Designing a minibinder against ribosomal protein bS6

The surface this binder covers is the face of a β-sheet, together with a neighboring loop, on the small ribosomal subunit protein bS6 from Desulfobulbaceae bacterium A2. Aromatic and aliphatic side chains lie there among arginines and a glutamate.

Target sequence: MRRYETTFILRPGLGEAQFTEVIDRTVANITDGGGSIISLQRWGMRRLAYDIGKERQGYYVHIDHAAAPAVVAEMERIFKIDDRVLRFLSIKVAERITTAQAEQEVIRVAESRLQAERRAAEEAANPRDRDDD

Starting binder, 79 residues: SKEEEAEEFIDESVEAIREAIEQGASKKEIKKLILKYFKELKKILDDDEKYKIFKKIFIIAIKDMLEDMSLERSFFSDQ

Predicted starting complex, target first:
């Protein structure tokens, strides 16, 4: 398997049920193809850096995963035909990743996120600088 | 916020890249400019995870701008 980072952007007006449906289908496509989810983040509604038609916002989702190239190609084919998906981008970050390495990365990424959350909570509880920073 | 600064920086950088292309900058000059902007984005977002996220947002925005200009193939074929 290869390690990929896939980002996709959904139409803003879909609502939570539709966001979940697209996300769950994408995860299922990866896992049913023998891949692994290393992390999944809903970045939420964000302003588009470049206008996509009349859309000024989109719902951003980020998946760090291990998959065969054919699984990613099928995932992207489905994105292209789904009107709910505005944009997507997959970046290959490693040529080879084993199942054992992917499992280790799940743990490492989860620990890194917990540390980031602890630092953010400590800064909120013990602020040094102004809010305009 | 730092995220808002990054979004504004990306908007301005995409427009600057468009202007450079319109003024006749070479593919090599444009690639150097993009790499320069990646470095500046990293300075704004002093967090590696947020930088990775916003870098992908920036790449998506550049790709959309180039597609709008009918230039997508000529810049990505050499990567």

The structures and binding effects described here all come from computation, and none is an experimental measurement.

The binder starts out using helices 1 and 3. On helix 1, E7 and D11 form salt bridges with target R46 and R47, while I10 and V14 rest against A49 and Y50 in the target's loop. Helix 3 crosses the sheet, placing I53 on target W43, I57 on target Y60, and I60 on target T7, I9, R87 and L89. Binder K56 pairs with target E5, and binder D64 with target R87. Each variant is made from the best design so far, the parent, and compared with it.

The I53W variant ranks lower than the starting design. The isoleucine lies against target W43, whereas with tryptophan the binder has no reliable predicted placement. A rigid double ring may be too bulky beside the target's own tryptophan.

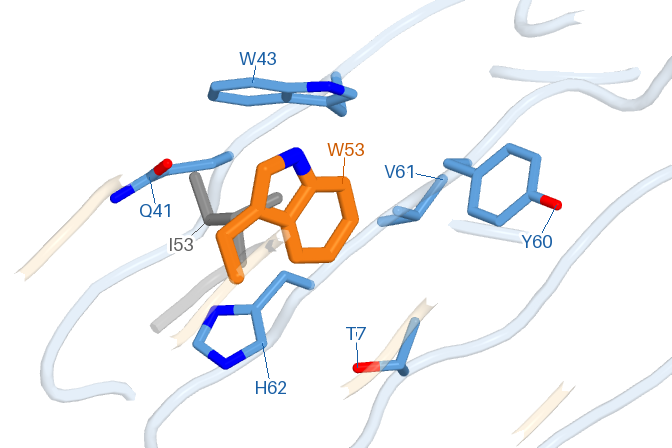
I53W near target W43, Y60 and H62, with the old side chain in gray, the new one in orange and target residues in blue. Each close-up shows one of several predicted models, with close polar atoms joined by dashes; some don't hold up in repeat predictions, and the text doesn't count them.

E3R with A61L is disfavored by the calculation. Binder E3 has no consistent partner in the parent, A61 sits against target A49, and the variant's binding mode is uncertain. Leucine could crowd the target's loop, or arginine could be unwelcome near its basic residues; the paired swaps leave this open.

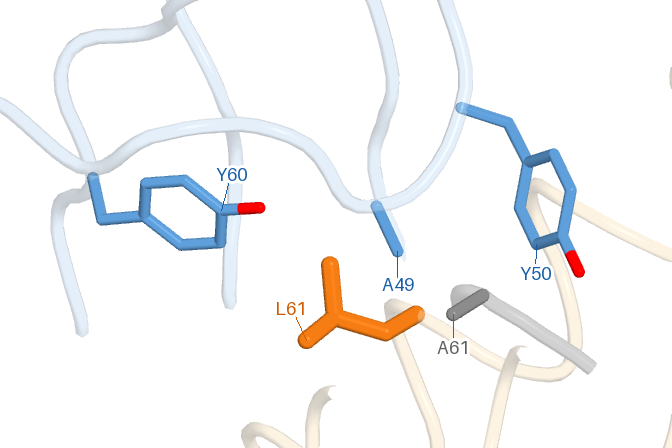
A61L with target A49, Y50 and Y60.

E8K ranks about level with the parent, which is retained. The glutamate only grazes target R47, and the lysine finds no lasting contact. This position seems peripheral enough to tolerate a charge reversal.

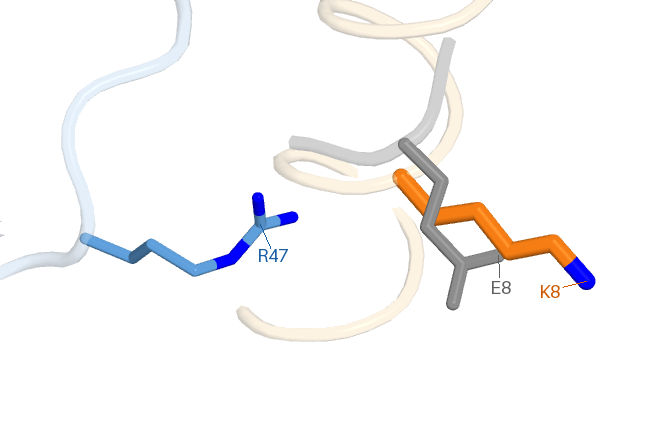
E8K with target R47.

With I60K, the design ranks lower. The isoleucine fits among target T7, I9, R87 and L89, and the lysine variant cannot be placed with confidence. Burying a charge on this largely nonpolar patch probably costs more in lost hydration than it can recover.

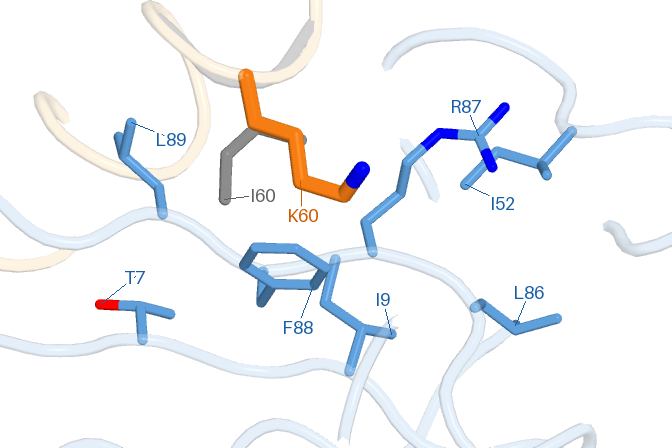
I60K superposed on the parent's pose, with target T7, I9, R87 and L89.

E7D leaves the ranking essentially unchanged and is not adopted. The shorter aspartate keeps the salt bridge to target R46. Elsewhere, binder F54 gains packing against R46, while binder R18 loses its hydrogen bond to target Y50. Either length of acid appears to serve here.

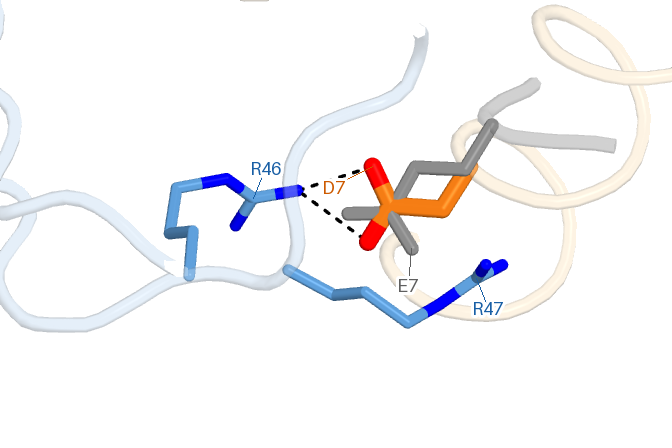
E7D with target R46 and R47.

The calculation disfavors E3S combined with I60E. Serine replaces a glutamate with no stable contact, the new glutamate replaces the isoleucine packed on the target's sheet, and the complex becomes poorly defined. Given the lysine result, a charge at position 60 is the likelier cause, though E3S may contribute.

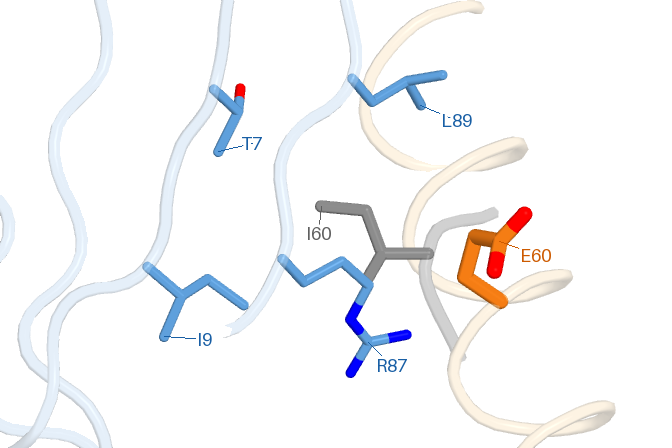
I60E with target T7, I9, R87 and L89.

E7N ranks below the parent. The glutamate pairs with target R46, but asparagine yields no dependable arrangement of the two chains. Asparagine is nearly the size of the tolerated aspartate, so the comparison suggests that the negative charge is what matters.

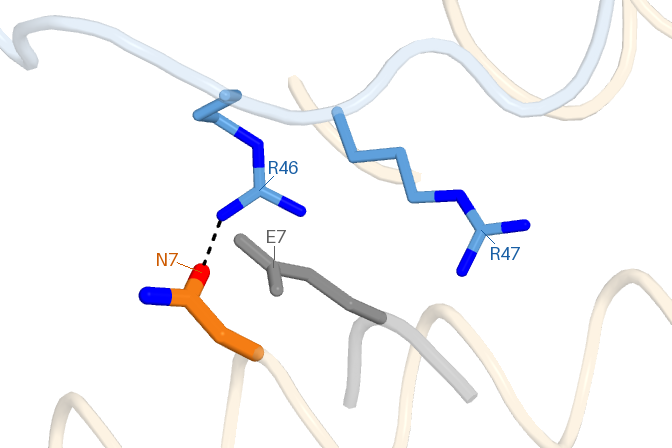
E7N with target R46 and R47.

The I57L swap is disfavored. Isoleucine packs against target Y60, and with leucine the model no longer settles on a trustworthy pose. Both side chains are hydrophobic and equal in size, so the site may depend on the shape that isoleucine's branch near the backbone provides.

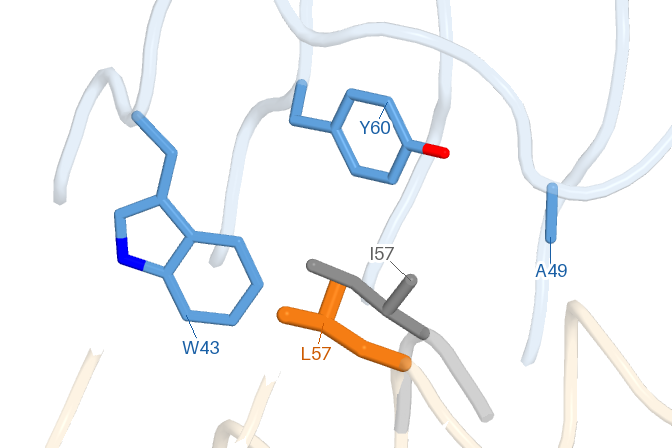
I57L with target W43, A49 and Y60.

D11L together with I53M ranks higher, and this variant becomes the parent. Position 11 trades its salt bridge with target R47 for packing on target A49. Methionine at 53 keeps the contact with target W43 and also reaches R46. In addition, binder E3 now pairs with target R46, binder K56 lies against target W43, and binder K63 touches target L89.

A flexible methionine may adapt to a space that tryptophan could not, and leucine may gain more from covering the loop than aspartate did from an exposed ion pair. Neither swap is tested alone, so the credit belongs to the pair.

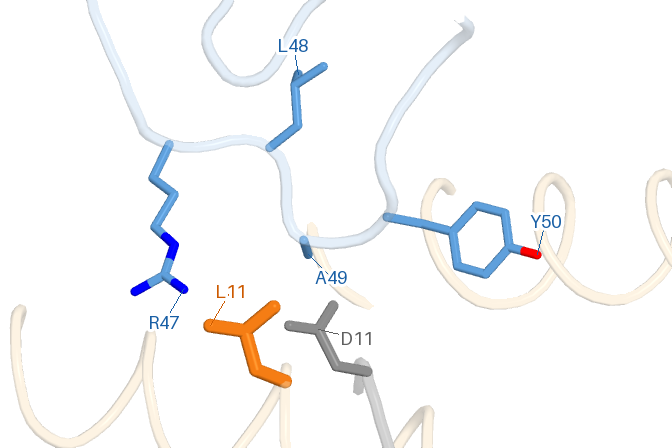
D11L with target R47, L48, A49 and Y50.

A61F ranks lower than this new parent. The phenylalanine keeps alanine's contact with target A49 and adds L48, but binder D68 loses both its hydrogen bond and its packing with target Y50. The ring plausibly wedges helix 3 away from the loop. A preference for a small residue would also fit the earlier variant carrying A61L.

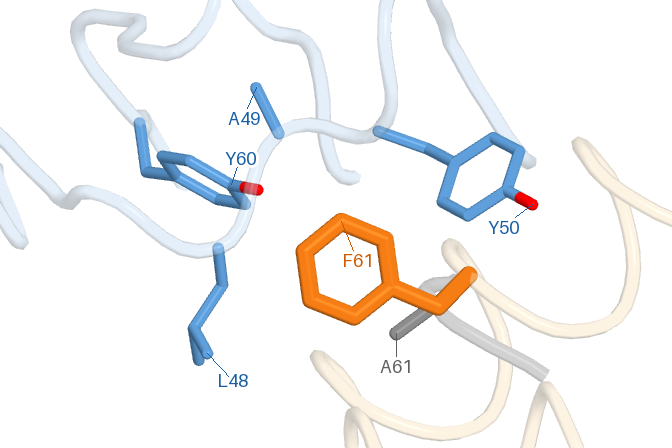
A61F with target L48, A49, Y50 and Y60.

D47Y makes no appreciable difference to the ranking, so the parent stands. This binder loop position goes from brushing target A116 to packing on target R119 and E123, with a hydrogen bond to E123. These residues lie toward the target's highly charged C-terminus, away from the main site, where exposed contacts may be worth little.

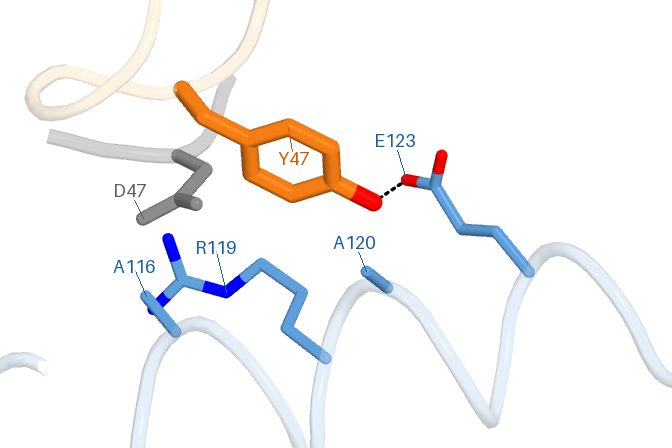
D47Y with target A116, R119, A120 and E123.

I57K is strongly disfavored by the calculation. In the current parent, the isoleucine nestles against target W43 and Y60; with lysine, the binder's position is unresolved. Even leucine is a setback here, and lysine probably compounds a change of shape by putting a charge into a hydrophobic contact near target R46.

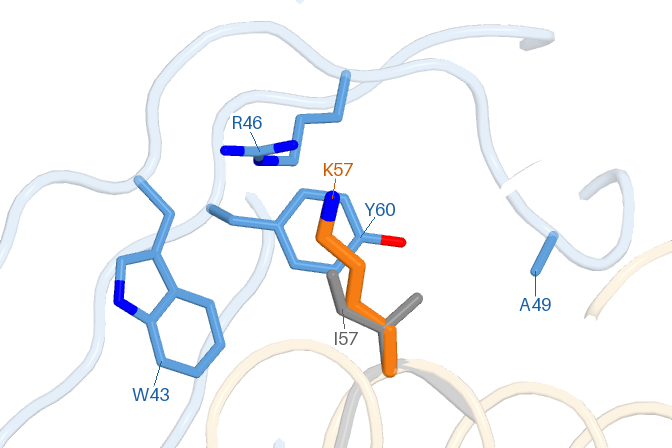
I57K superposed on the parent's pose, with target W43, R46, A49 and Y60.

The variant carrying D68I ranks lower. Aspartate both lies against target Y50 and hydrogen-bonds to it, while isoleucine can keep only the packing. Binder A61 also loses contact with target A49. The polar link likely helps hold this part of helix 3 against the loop.

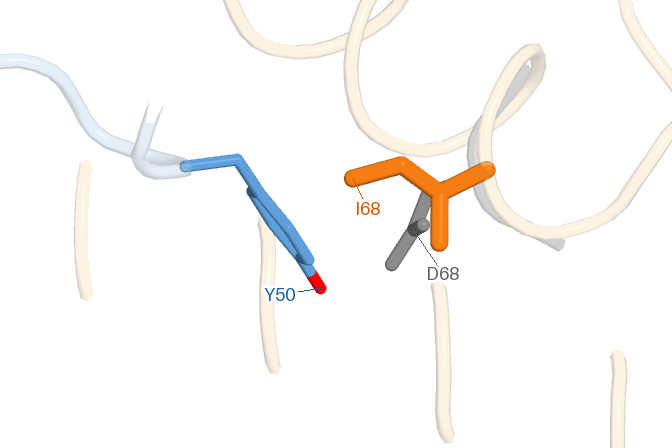
D68I with target Y50.

E7V with D48M ranks far below the parent. Valine removes the acid that pairs with target R46, methionine replaces a helix 3 aspartate that has no regular partner, and no convincing complex emerges. The result agrees with E7N in pointing to the charge at position 7, although the share due to D48M is unknown.

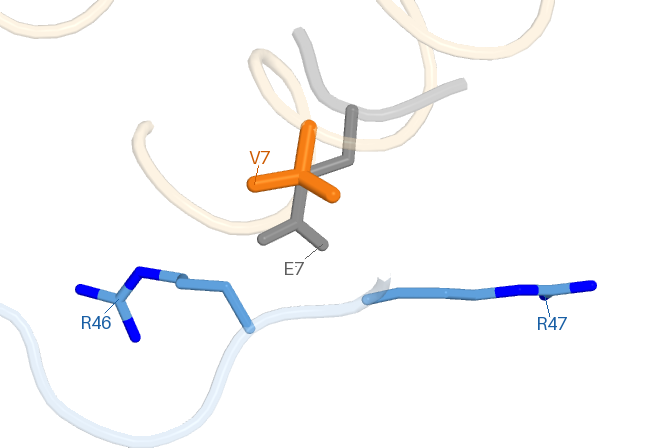
E7V with target R46 and R47.

I10N is strongly favored by the calculation and is carried forward, joining D11L and I53M in the parent. By this stage the isoleucine makes only glancing contact with target A49, and the asparagine does the same. The one gain is elsewhere, with binder A61 now packing on target Y50. The helices might seat slightly differently, but the contacts do not explain so large an improvement.

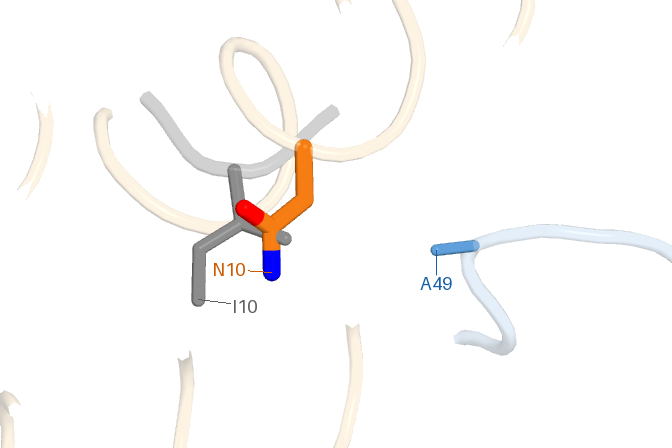
I10N with target A49.

Combining E3F and M53E gives a lower rank. Phenylalanine gives up the salt bridge from position 3 to target R46 and finds no firm contact of its own. Glutamate at 53 still touches target W43 and exchanges methionine's packing on R46 for a salt bridge, while binder K50 comes close to that same arginine, positive against positive. The new ion pair apparently fails to offset these changes, and their individual costs cannot be separated.

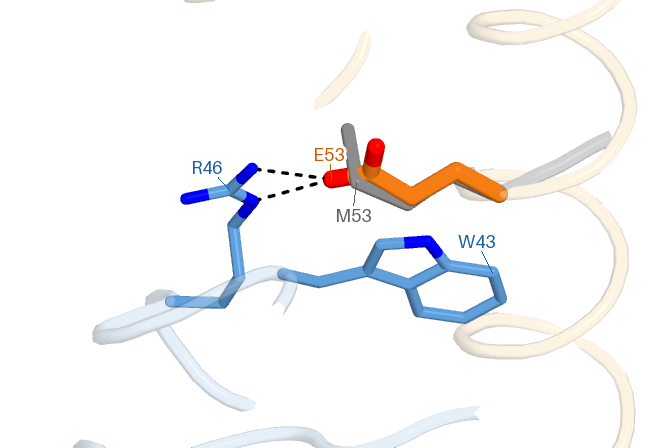
M53E with target W43 and R46.

M65I is disfavored relative to the parent. Both side chains pack on target Y50, so the contacts offer no clear explanation. Methionine's longer, more pliable chain may fit the ring better, or it may simply suit the helix better than isoleucine does.

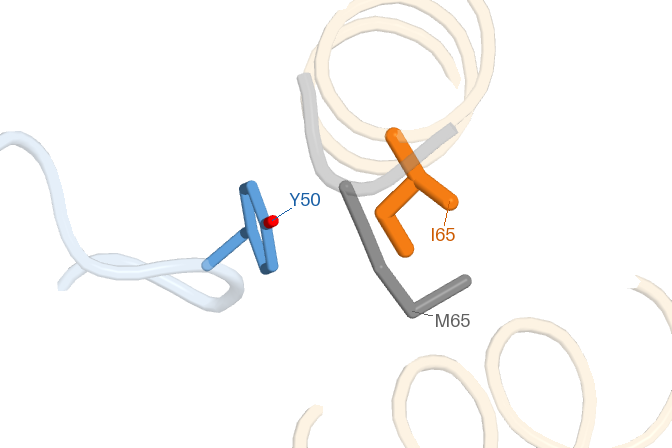
M65I with target Y50.

K56N ranks much lower. The lysine does double duty, laying its hydrocarbon stem along target W43 and presenting its charged tip to target E5. With asparagine, the predicted docking is unreliable, presumably because a short, neutral side chain can fill neither role.

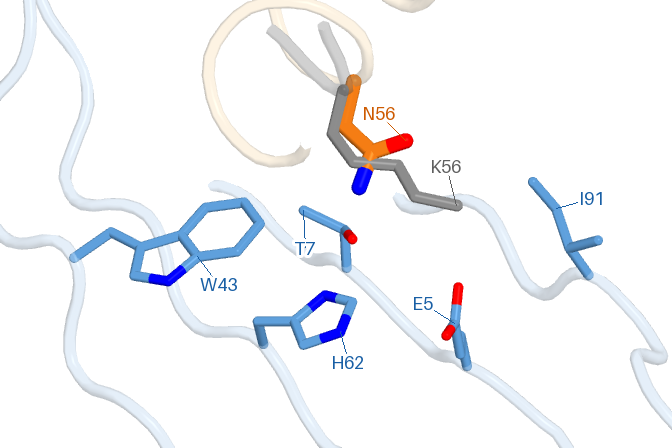
K56N superposed on the parent's pose, with target E5, W43, H62 and I91.

D64V ranks higher and is kept. The aspartate packs on target Y50 and R87 and forms a salt bridge with R87. Valine preserves that packing and extends it to target I52, while binder E67 takes over the pairing with R87. The likely advantage is that a nonpolar side chain now occupies a mostly nonpolar recess, and the arginine still has an acidic partner about one helical turn away.

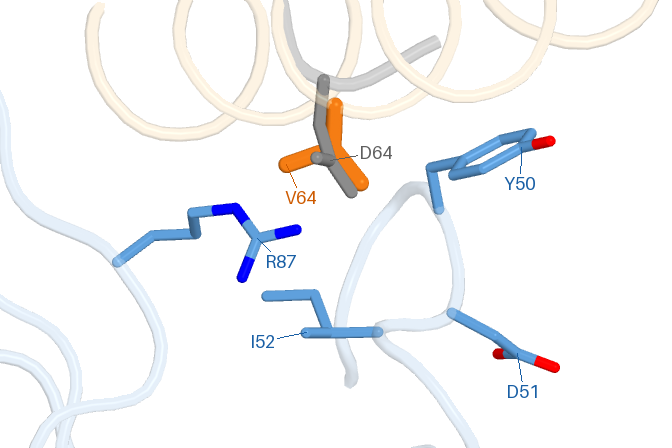
D64V with target Y50, D51, I52 and R87.

This variant is the best design overall, carrying I10N, D11L, I53M and D64V. It ranks far higher than the starting binder, and its interface is predicted with confidence.

Final binder: SKEEEAEEFNLESVEAIREAIEQGASKKEIKKLILKYFKELKKILDDDEKYKMFKKIFIIAIKVMLEDMSLERSFFSDQ

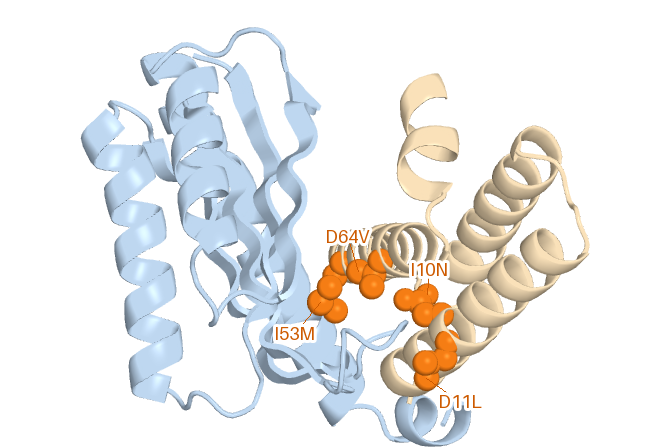
The whole final complex, with the target in pale blue, the binder in pale orange and the side chains that differ from the start as orange spheres.

For this target, the predictions favor a closely fitted hydrophobic stripe along binder helix 3. They favor isoleucine at 57 against target Y60, isoleucine at 60 over target T7, I9 and L89, and valine at 64 among target Y50, I52 and R87. Binder position 61 does best as a small alanine against the loop, and 65 as methionine on target Y50. Methionine at 53 and leucine at 11 are favored as a pair, covering target W43 and A49 respectively. Asparagine is strongly preferred to isoleucine at binder position 10, for reasons that remain unclear.

Around that stripe, the predictions favor specific polar partners: an acid at binder position 7 for target R46, a lysine at 56 for target E5 and W43, and an aspartate at 68 to hydrogen-bond with target Y50. Binder E3 and E67 add salt bridges to target R46 and R87, though neither is tested alone. The calculation argues against charges at 57 or 60, large aromatic rings at 53 or 61, neutral replacements at 7, 56 or 68, and even the conservative swaps I57L and M65I. The changes tried at outlying binder positions 8 and 47 bring no predicted gain in binding.